Target, an ABM domain-containing protein: MTEVLEITTLQLAGGLTAADFIDANTDINAYLRRQPGFRWRRIVQREDRTILDIVAYDDLARARAGAAGITGEMGDSPVHDTIDHSTVDWQMTTVLQHVEGPRR

Starting design, a 92-residue minibinder: SEIEHDIKSLGQPYKNFVEAKKEYKEAKKNSGGGGSKDTLKKAKKRLKRFAYLLIFFLKQLLKENPDFSKDLIKFIKKLLKIAEKVLEKLLQ

Predicted starting complex, target first:
Amino acid sequence: MTEVLEITTLQLAGGLTAADFIDANTDINAYLRRQPGFRWRRIVQREDRTILDIVAYDDLARARAGAAGITGEMGDSPVHDTIDHSTVDWQMTTVLQHVEGPRR
Amino acid sequence: SEIEHDIKSLGQPYKNFVEAKKEYKEAKKNSGGGGSKDTLKKAKKRLKRFAYLLIFFLKQLLKENPDFSKDLIKFIKKLLKIAEKVLEKLLQ
């Protein structure tokens, strides 16, 4: 079983802040916690304000199912109004190496 | 038709887009007769959302499944074009 990261790069819709995006993700986070094989999510922001949304799953099949539900089951989520959809780039990536830090 | 059955089997993003398109057409039809301008605005916003979501889903589907048959790939690309045209008109 090979861990997969779904990595999404996006700009926020005009006039919205990172805090607005985080608030709009409450239902998405609950949805993700229900998904088989969901491991963790990290939402980060580059210096240019670009959002990088990283979701980890047990394997590719789990990642595909989780991602499909975002556009399907969660289609009514307020998160979709916070995103400039024309700027979205996404990919499924396979983790080749994980190195745990000390004390973990 | 067979193509319509294949479209329906693509799942929730397709269903949401079709439903939003029907609602928009109804709202647009009613807007000239005294229907709420707010209703048309909301229906247009929903159709834009679900057009984007369907486009994203179809692109993801193609990217993740390069081994789909030529016929299936052609069908998905046709759907993508339809959704993109709808979106283009809404953004004008």

The site ran from the target's R64 and W90, across a helical stretch at T71 and G72, to its G75–S77 loop and nearby H80, D81 and H85. The binder's second helix made most of the contacts, while its first met target T71 and G72. Every structure and binding effect described here was predicted by computation, not measured. Each design was made from the baseline, the best design up to that point.

## Design 1: F50H+F56L+F57L+Q60H

Binder F50 lay against target G75, F56 against target T71, V88 and W90, and Q60 against that same tryptophan; F57 only grazed target T71. The mutant's predicted binding was diminished, and the baseline stood. H50 hydrogen-bonded to target D76, but L56 no longer reached target T71. Thinner packing may have been the cost, though no mutation was isolated.

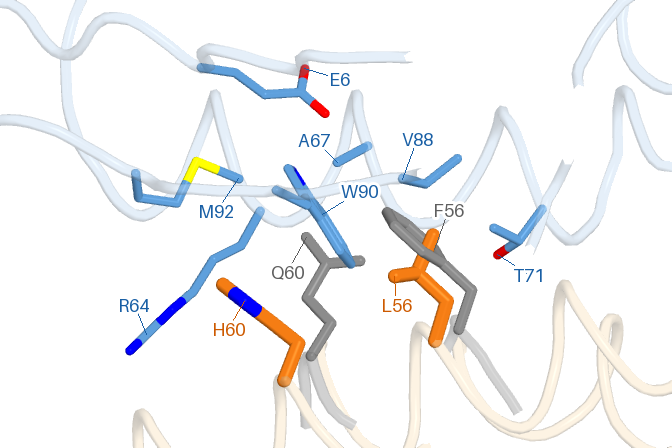
F56L and Q60H near target T71, V88 and W90, with old side chains gray, new ones orange and target residues blue. These views use one predicted model apiece and draw its polar contacts as dashes; the text goes by what most predictions agree on, which may be fewer bonds.

## Design 2: F57Q+K59Y+Q60F+E64Q

Binder Q60 and E64 touched target W90, E64 also forming a salt bridge with target R64; F57 grazed target T71, and K59 had no stable partner. This variant was predicted to bind about as tightly as the baseline and was not kept. F60 spread over target R64, A67, W90 and M92, and Q57 hydrogen-bonded to target T71, while Q64 gave up the salt bridge. Gains and losses may have cancelled.

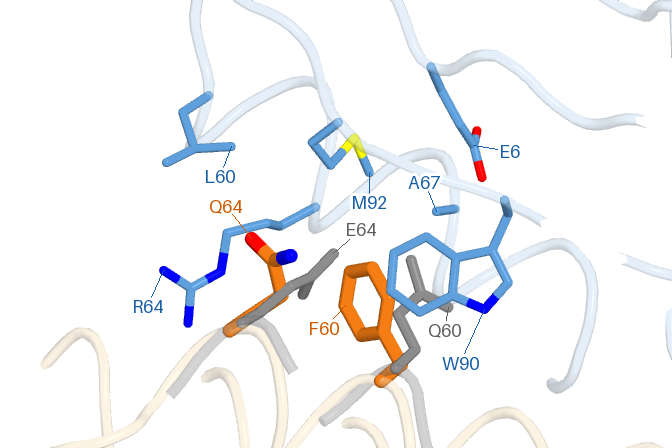
Q60F and E64Q near target R64, W90 and M92.

## Design 3: Q12R

Binder Q12, in the first helix, rested on target G72. Given Q12R, binding was expected to be unaltered, and glutamine stayed. Arginine made the same contact, its charge apparently finding no partner.

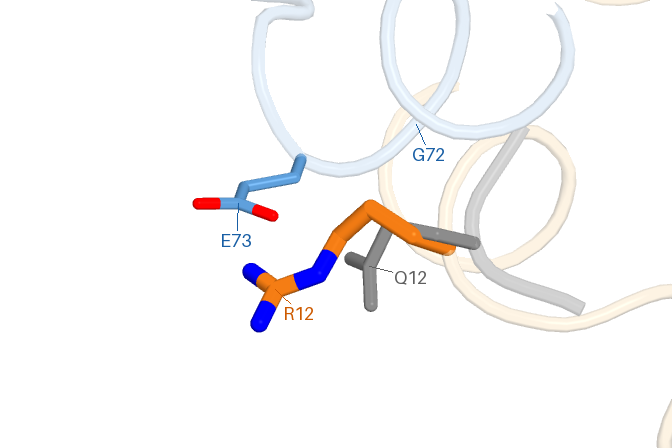
Q12R beside target G72 and E73.

## Design 4: P13G

Binder P13 sat against target T71 and G72. With glycine, predicted binding was diminished. G13 made no lasting contact, and binder F56 also lost target T71. New contacts near the binder's N-terminus evidently did not compensate. Glycine probably left a gap and may have loosened the helix.

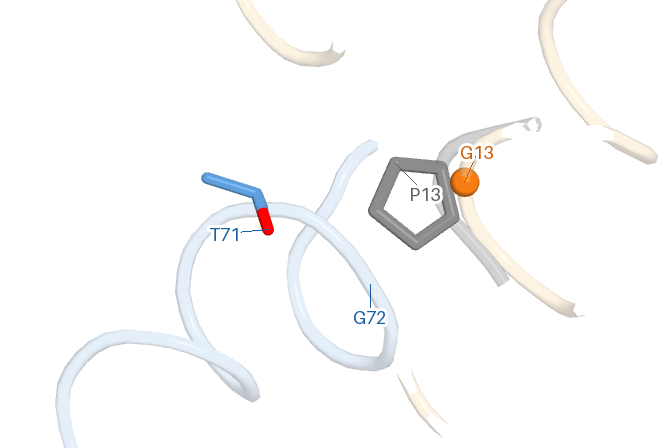
P13G beside target T71 and G72.

## Design 5: R49K

Binder R49 hydrogen-bonded to the backbone of target G75, D76 and S77, lay against target H80 and paired with target D81. The lysine variant was predicted to bind far less tightly than the baseline. It kept the histidine contact and salt bridge but none of the backbone bonds, and binder K45 lost its own bridge to target D81. Charge alone seemed insufficient: arginine's guanidinium can donate hydrogen bonds across a wider span than lysine's amine.

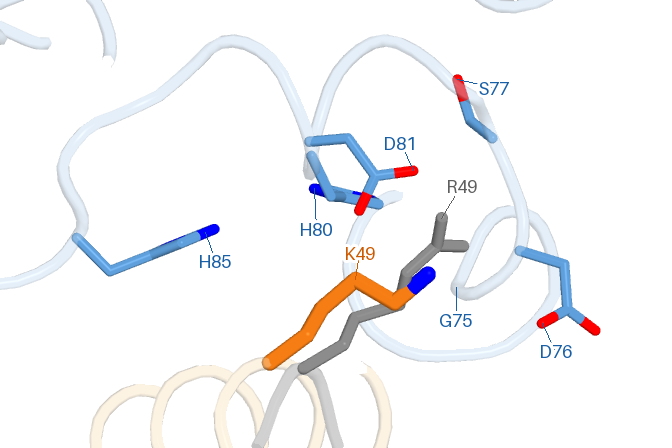
R49K at the target's G75–S77 loop, H80 and D81.

## Design 6: R49M+F50Y+Y52H+E64K

Binder R49 held the target loop, while F50, Y52 and E64 met target G75, H85 and R64, respectively. Given these mutations, binding was expected to be greatly diminished. The variant could not be placed reliably on the target. Removing arginine was a plausible cause after design 5, although K64 might also have repelled target R64.

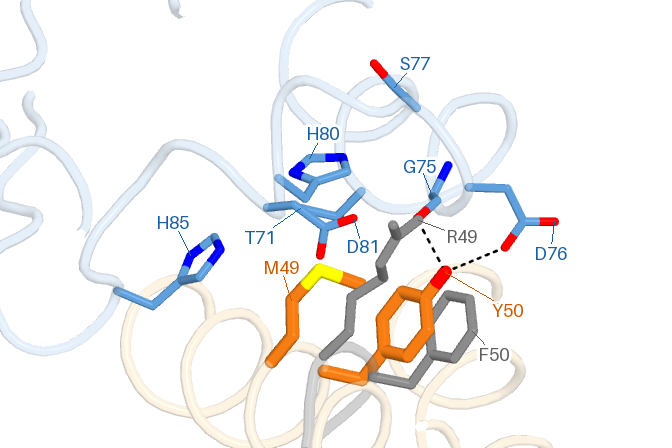
R49M and F50Y near target G75, D76 and D81.

## Design 7: L53I

Binder L53, in the second helix, nestled among target T71, G75 and H80. The mutant's predicted binding fell sharply. No dependable pose emerged to explain why. Isoleucine is the same size but branches closer to the backbone, so shape probably mattered.

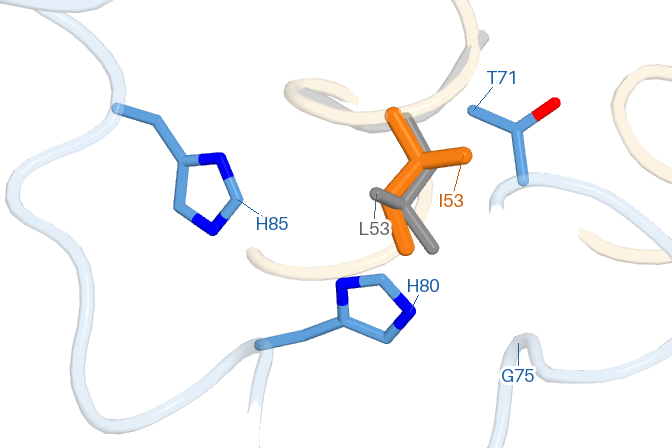
L53I laid onto the earlier design's pose, near target T71, G75 and H80.

## Design 8: N16D

Binder N16, in the first helix, only brushed target T71 and G72. The aspartate variant was predicted to bind far more weakly than the baseline, and its placement was uncertain. Such light contacts did not explain the loss; a negative charge near the target's backbone carbonyls was one possibility.

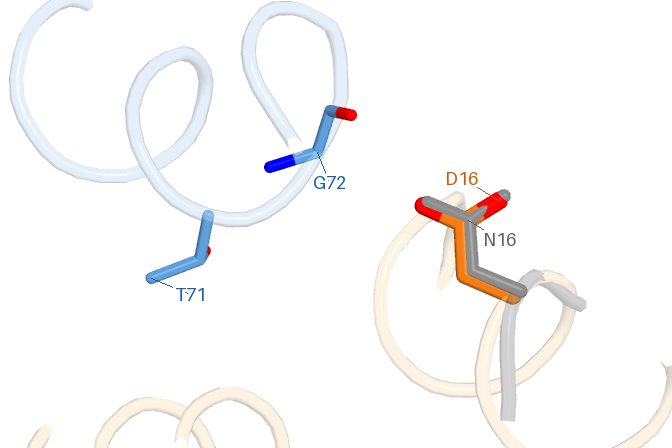
N16D laid onto the earlier design's pose, near target T71 and G72.

## Design 9: E64Y

Binder E64, at the end of the second helix, paired with target R64 and touched target W90. Given E64Y, binding was expected to improve, and this became the baseline. Tyrosine lay against target R64, W90 and M92, and binder N65 gained a hydrogen bond to target R64. Covering this patch with a ring apparently outweighed losing the salt bridge and some contacts around the target loop.

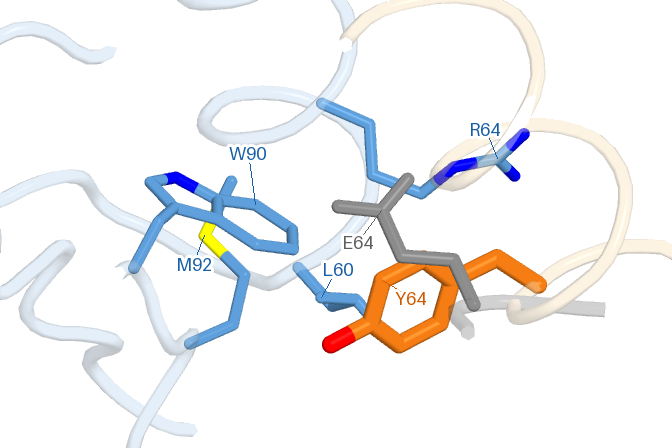
E64Y among target L60, R64, W90 and M92.

## Design 10: L53W

In the new baseline, binder L53 touched target T71 and H80. With tryptophan, predicted binding was greatly diminished. No reliable complex emerged; the indole was probably too bulky for the space.

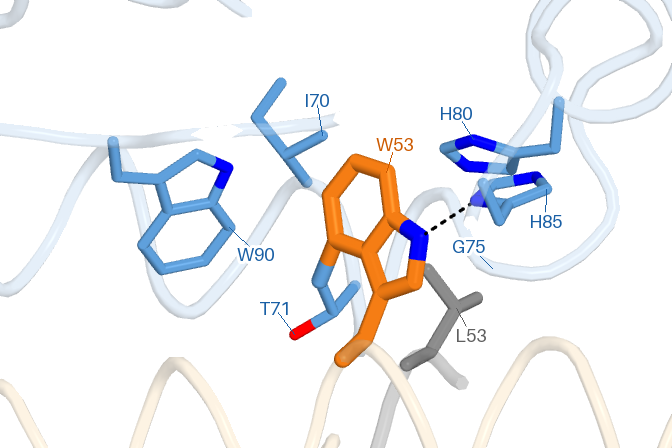
L53W near target T71, H80 and H85.

## Design 11: L53F

The same leucine, between target T71 and H80, became phenylalanine. This variant was predicted to bind less tightly than the baseline. F53 kept both contacts and added target H85, but binder P13, R49 and Y64 lost contacts with target T71, S77 and W90, respectively. The ring may have fitted only by shifting the rest of the interface.

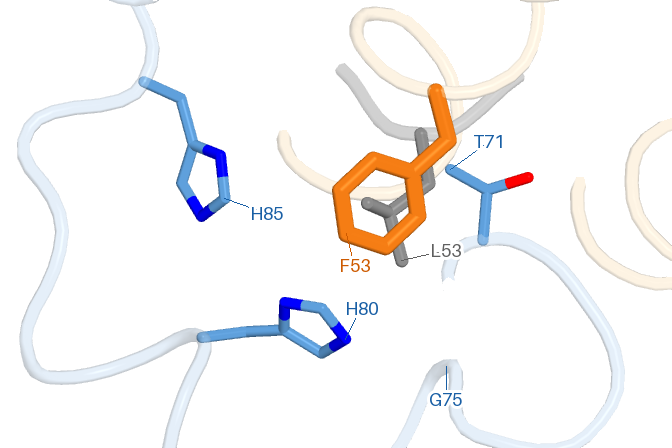
L53F among target T71, H80 and H85.

## Design 12: F50L+F56L+L61V+Y64H

Binder F50 touched target G75, F56 touched target W90, L61 skimmed target R64, and Y64 covered target R64, W90 and M92. Given these mutations, much weaker binding was expected. Both new leucines kept their predecessors' contacts, but V61 fell out of reach, H64 retained only target R64, and binder N65 lost its hydrogen bond. Uncovering the tyrosine's patch probably contributed, though its share could not be separated.

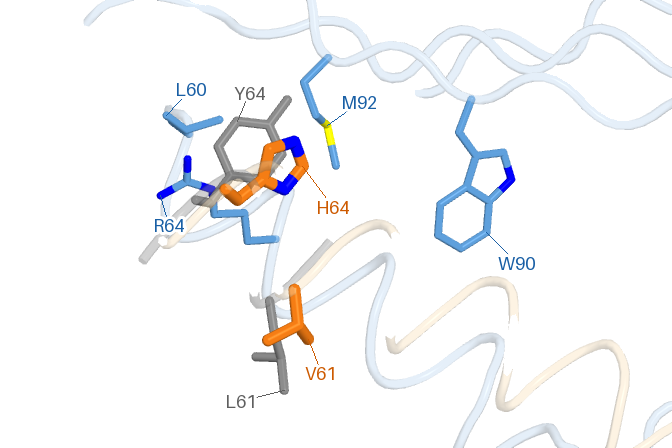
Y64H and L61V near target R64, W90 and M92.

## Design 13: N16S+R49K+Y64D+N65W

Binder N16 by now hydrogen-bonded to the backbone of target G72, R49 to the target loop and N65 to target R64, beside the patch under Y64. The mutant's predicted binding dropped steeply, with no trustworthy pose. R49K had already been costly alone, and the other mutations may have removed further support.

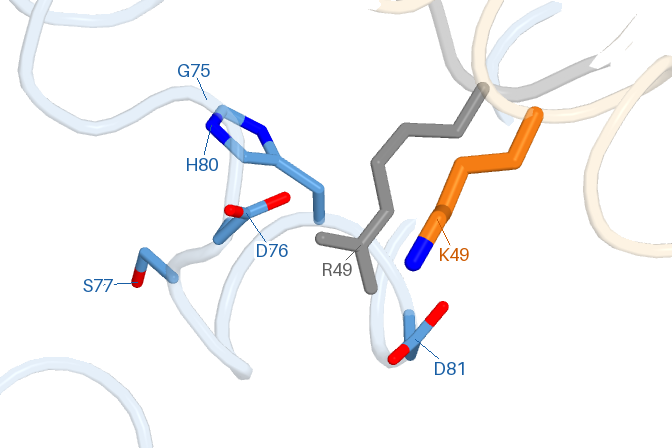
R49K near target G75, S77 and D81.

## Design 14: Q60M

Binder Q60, a helical turn from Y64, touched only target W90. The methionine variant was predicted to bind more tightly than the baseline and replaced it. M60 reached target R64, A67, A68, W90 and M92, and binder Y64 gained a backbone hydrogen bond to target R64. A flexible, nonpolar chain likely suited this largely hydrophobic surface better than an amide.

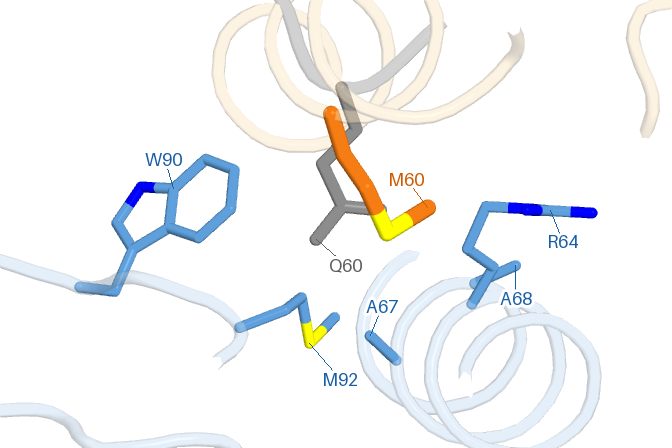
Q60M among target R64, A67, A68, W90 and M92.

## Design 15: Y64F

Binder Y64 now lay against target L60, R64, W90 and M92 and hydrogen-bonded to that methionine's backbone. Given Y64F, binding was expected to be diminished, so tyrosine stayed. Phenylalanine kept the ring contacts but lost the hydrogen bonding, and binder M60 slipped off target R64. The hydroxyl therefore appeared to help anchor the ring.

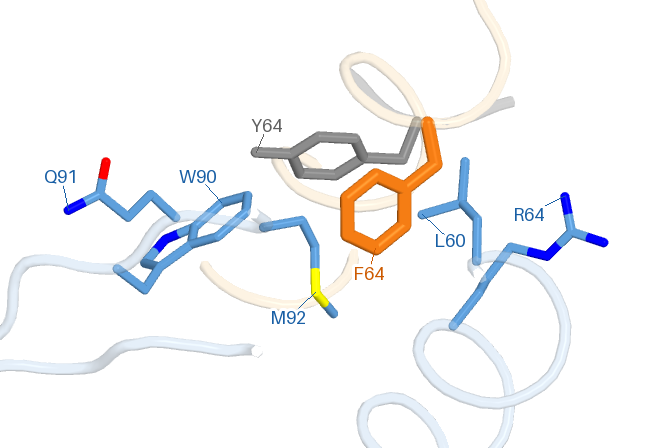
Y64F near target L60, R64, W90 and M92.

## Design 16: E2A

Binder E2, at the start of the first helix, had no persistent target contact. The mutant's predicted binding was preserved, and the baseline was unchanged. Alanine found no partner either, which probably explained the tolerance.

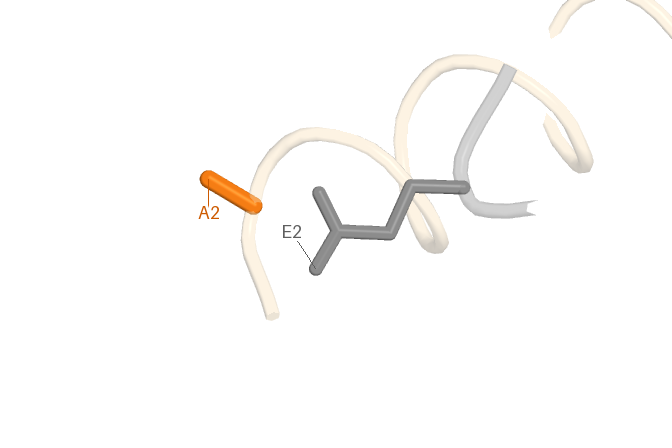
E2A, with the old binder laid onto the new pose and no target residue close enough to draw.

## Design 17: D6E+P13V+E19R+F57L

Binder D6 and E19 had no stable target partners; P13 touched target T71 and G72, and F57 touched target A68 and T71. This variant was predicted to bind more tightly than the baseline and was kept. Binder E6 reached target A68 and formed a salt bridge with target R64, while binder E2 paired with target R62. V13 retained only target T71, L57 only target A68, and R19 stayed free; binder N16 lost its backbone bond. Glutamate's longer reach may have helped seat the first helix, but no single mutation could be credited.

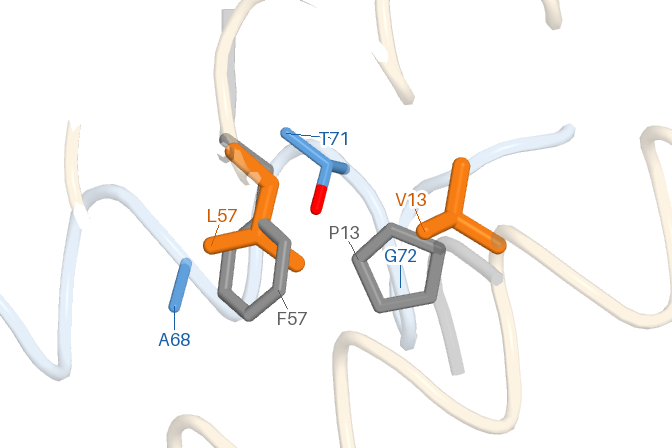
P13V and F57L near target A68, T71 and G72.

## The resulting binder

Design 17 was the best overall, carrying D6E+P13V+E19R+F57L+Q60M+E64Y. It was predicted to bind far better than the start, with a confidently modelled interface.

Its sequence: SEIEHEIKSLGQVYKNFVRAKKEYKEAKKNSGGGGSKDTLKKAKKRLKRFAYLLIFLLKMLLKYNPDFSKDLIKFIKKLLKIAEKVLEKLLQ

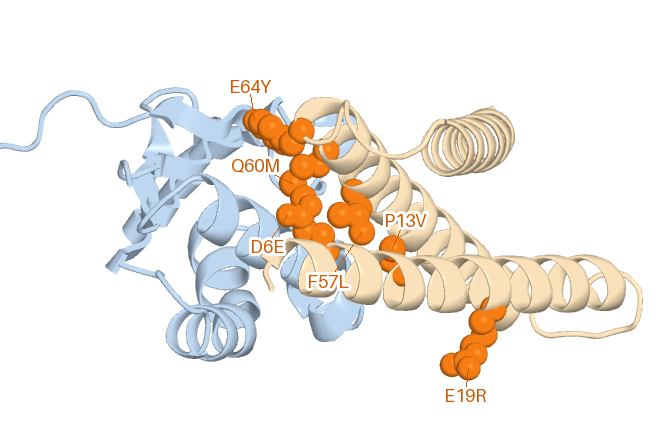
The final complex, target pale blue and binder pale orange, with side chains that differ from the start as orange spheres.

## What the target wanted

The predictions favored arginine at binder position 49, joining the target's loop backbone and D81, and leucine at 53, fitted against target T71 and H80. On the patch around target R64, W90 and M92, they favored methionine at binder position 60 and tyrosine, with its hydroxyl, at 64. In the binder's first helix, they favored asparagine at 16 and a compact nonpolar residue at 13. Glutamates at 2 and 6 facing the target's arginines had support only from a combined design.

The changes to avoid in the binder, on these predictions, were lysine at 49, isoleucine or large rings at 53, glycine at 13, aspartate at 16 and phenylalanine in place of tyrosine at 64. Several looked conservative, suggesting that shape and hydrogen-bond geometry mattered beyond matching charge or hydrophobicity.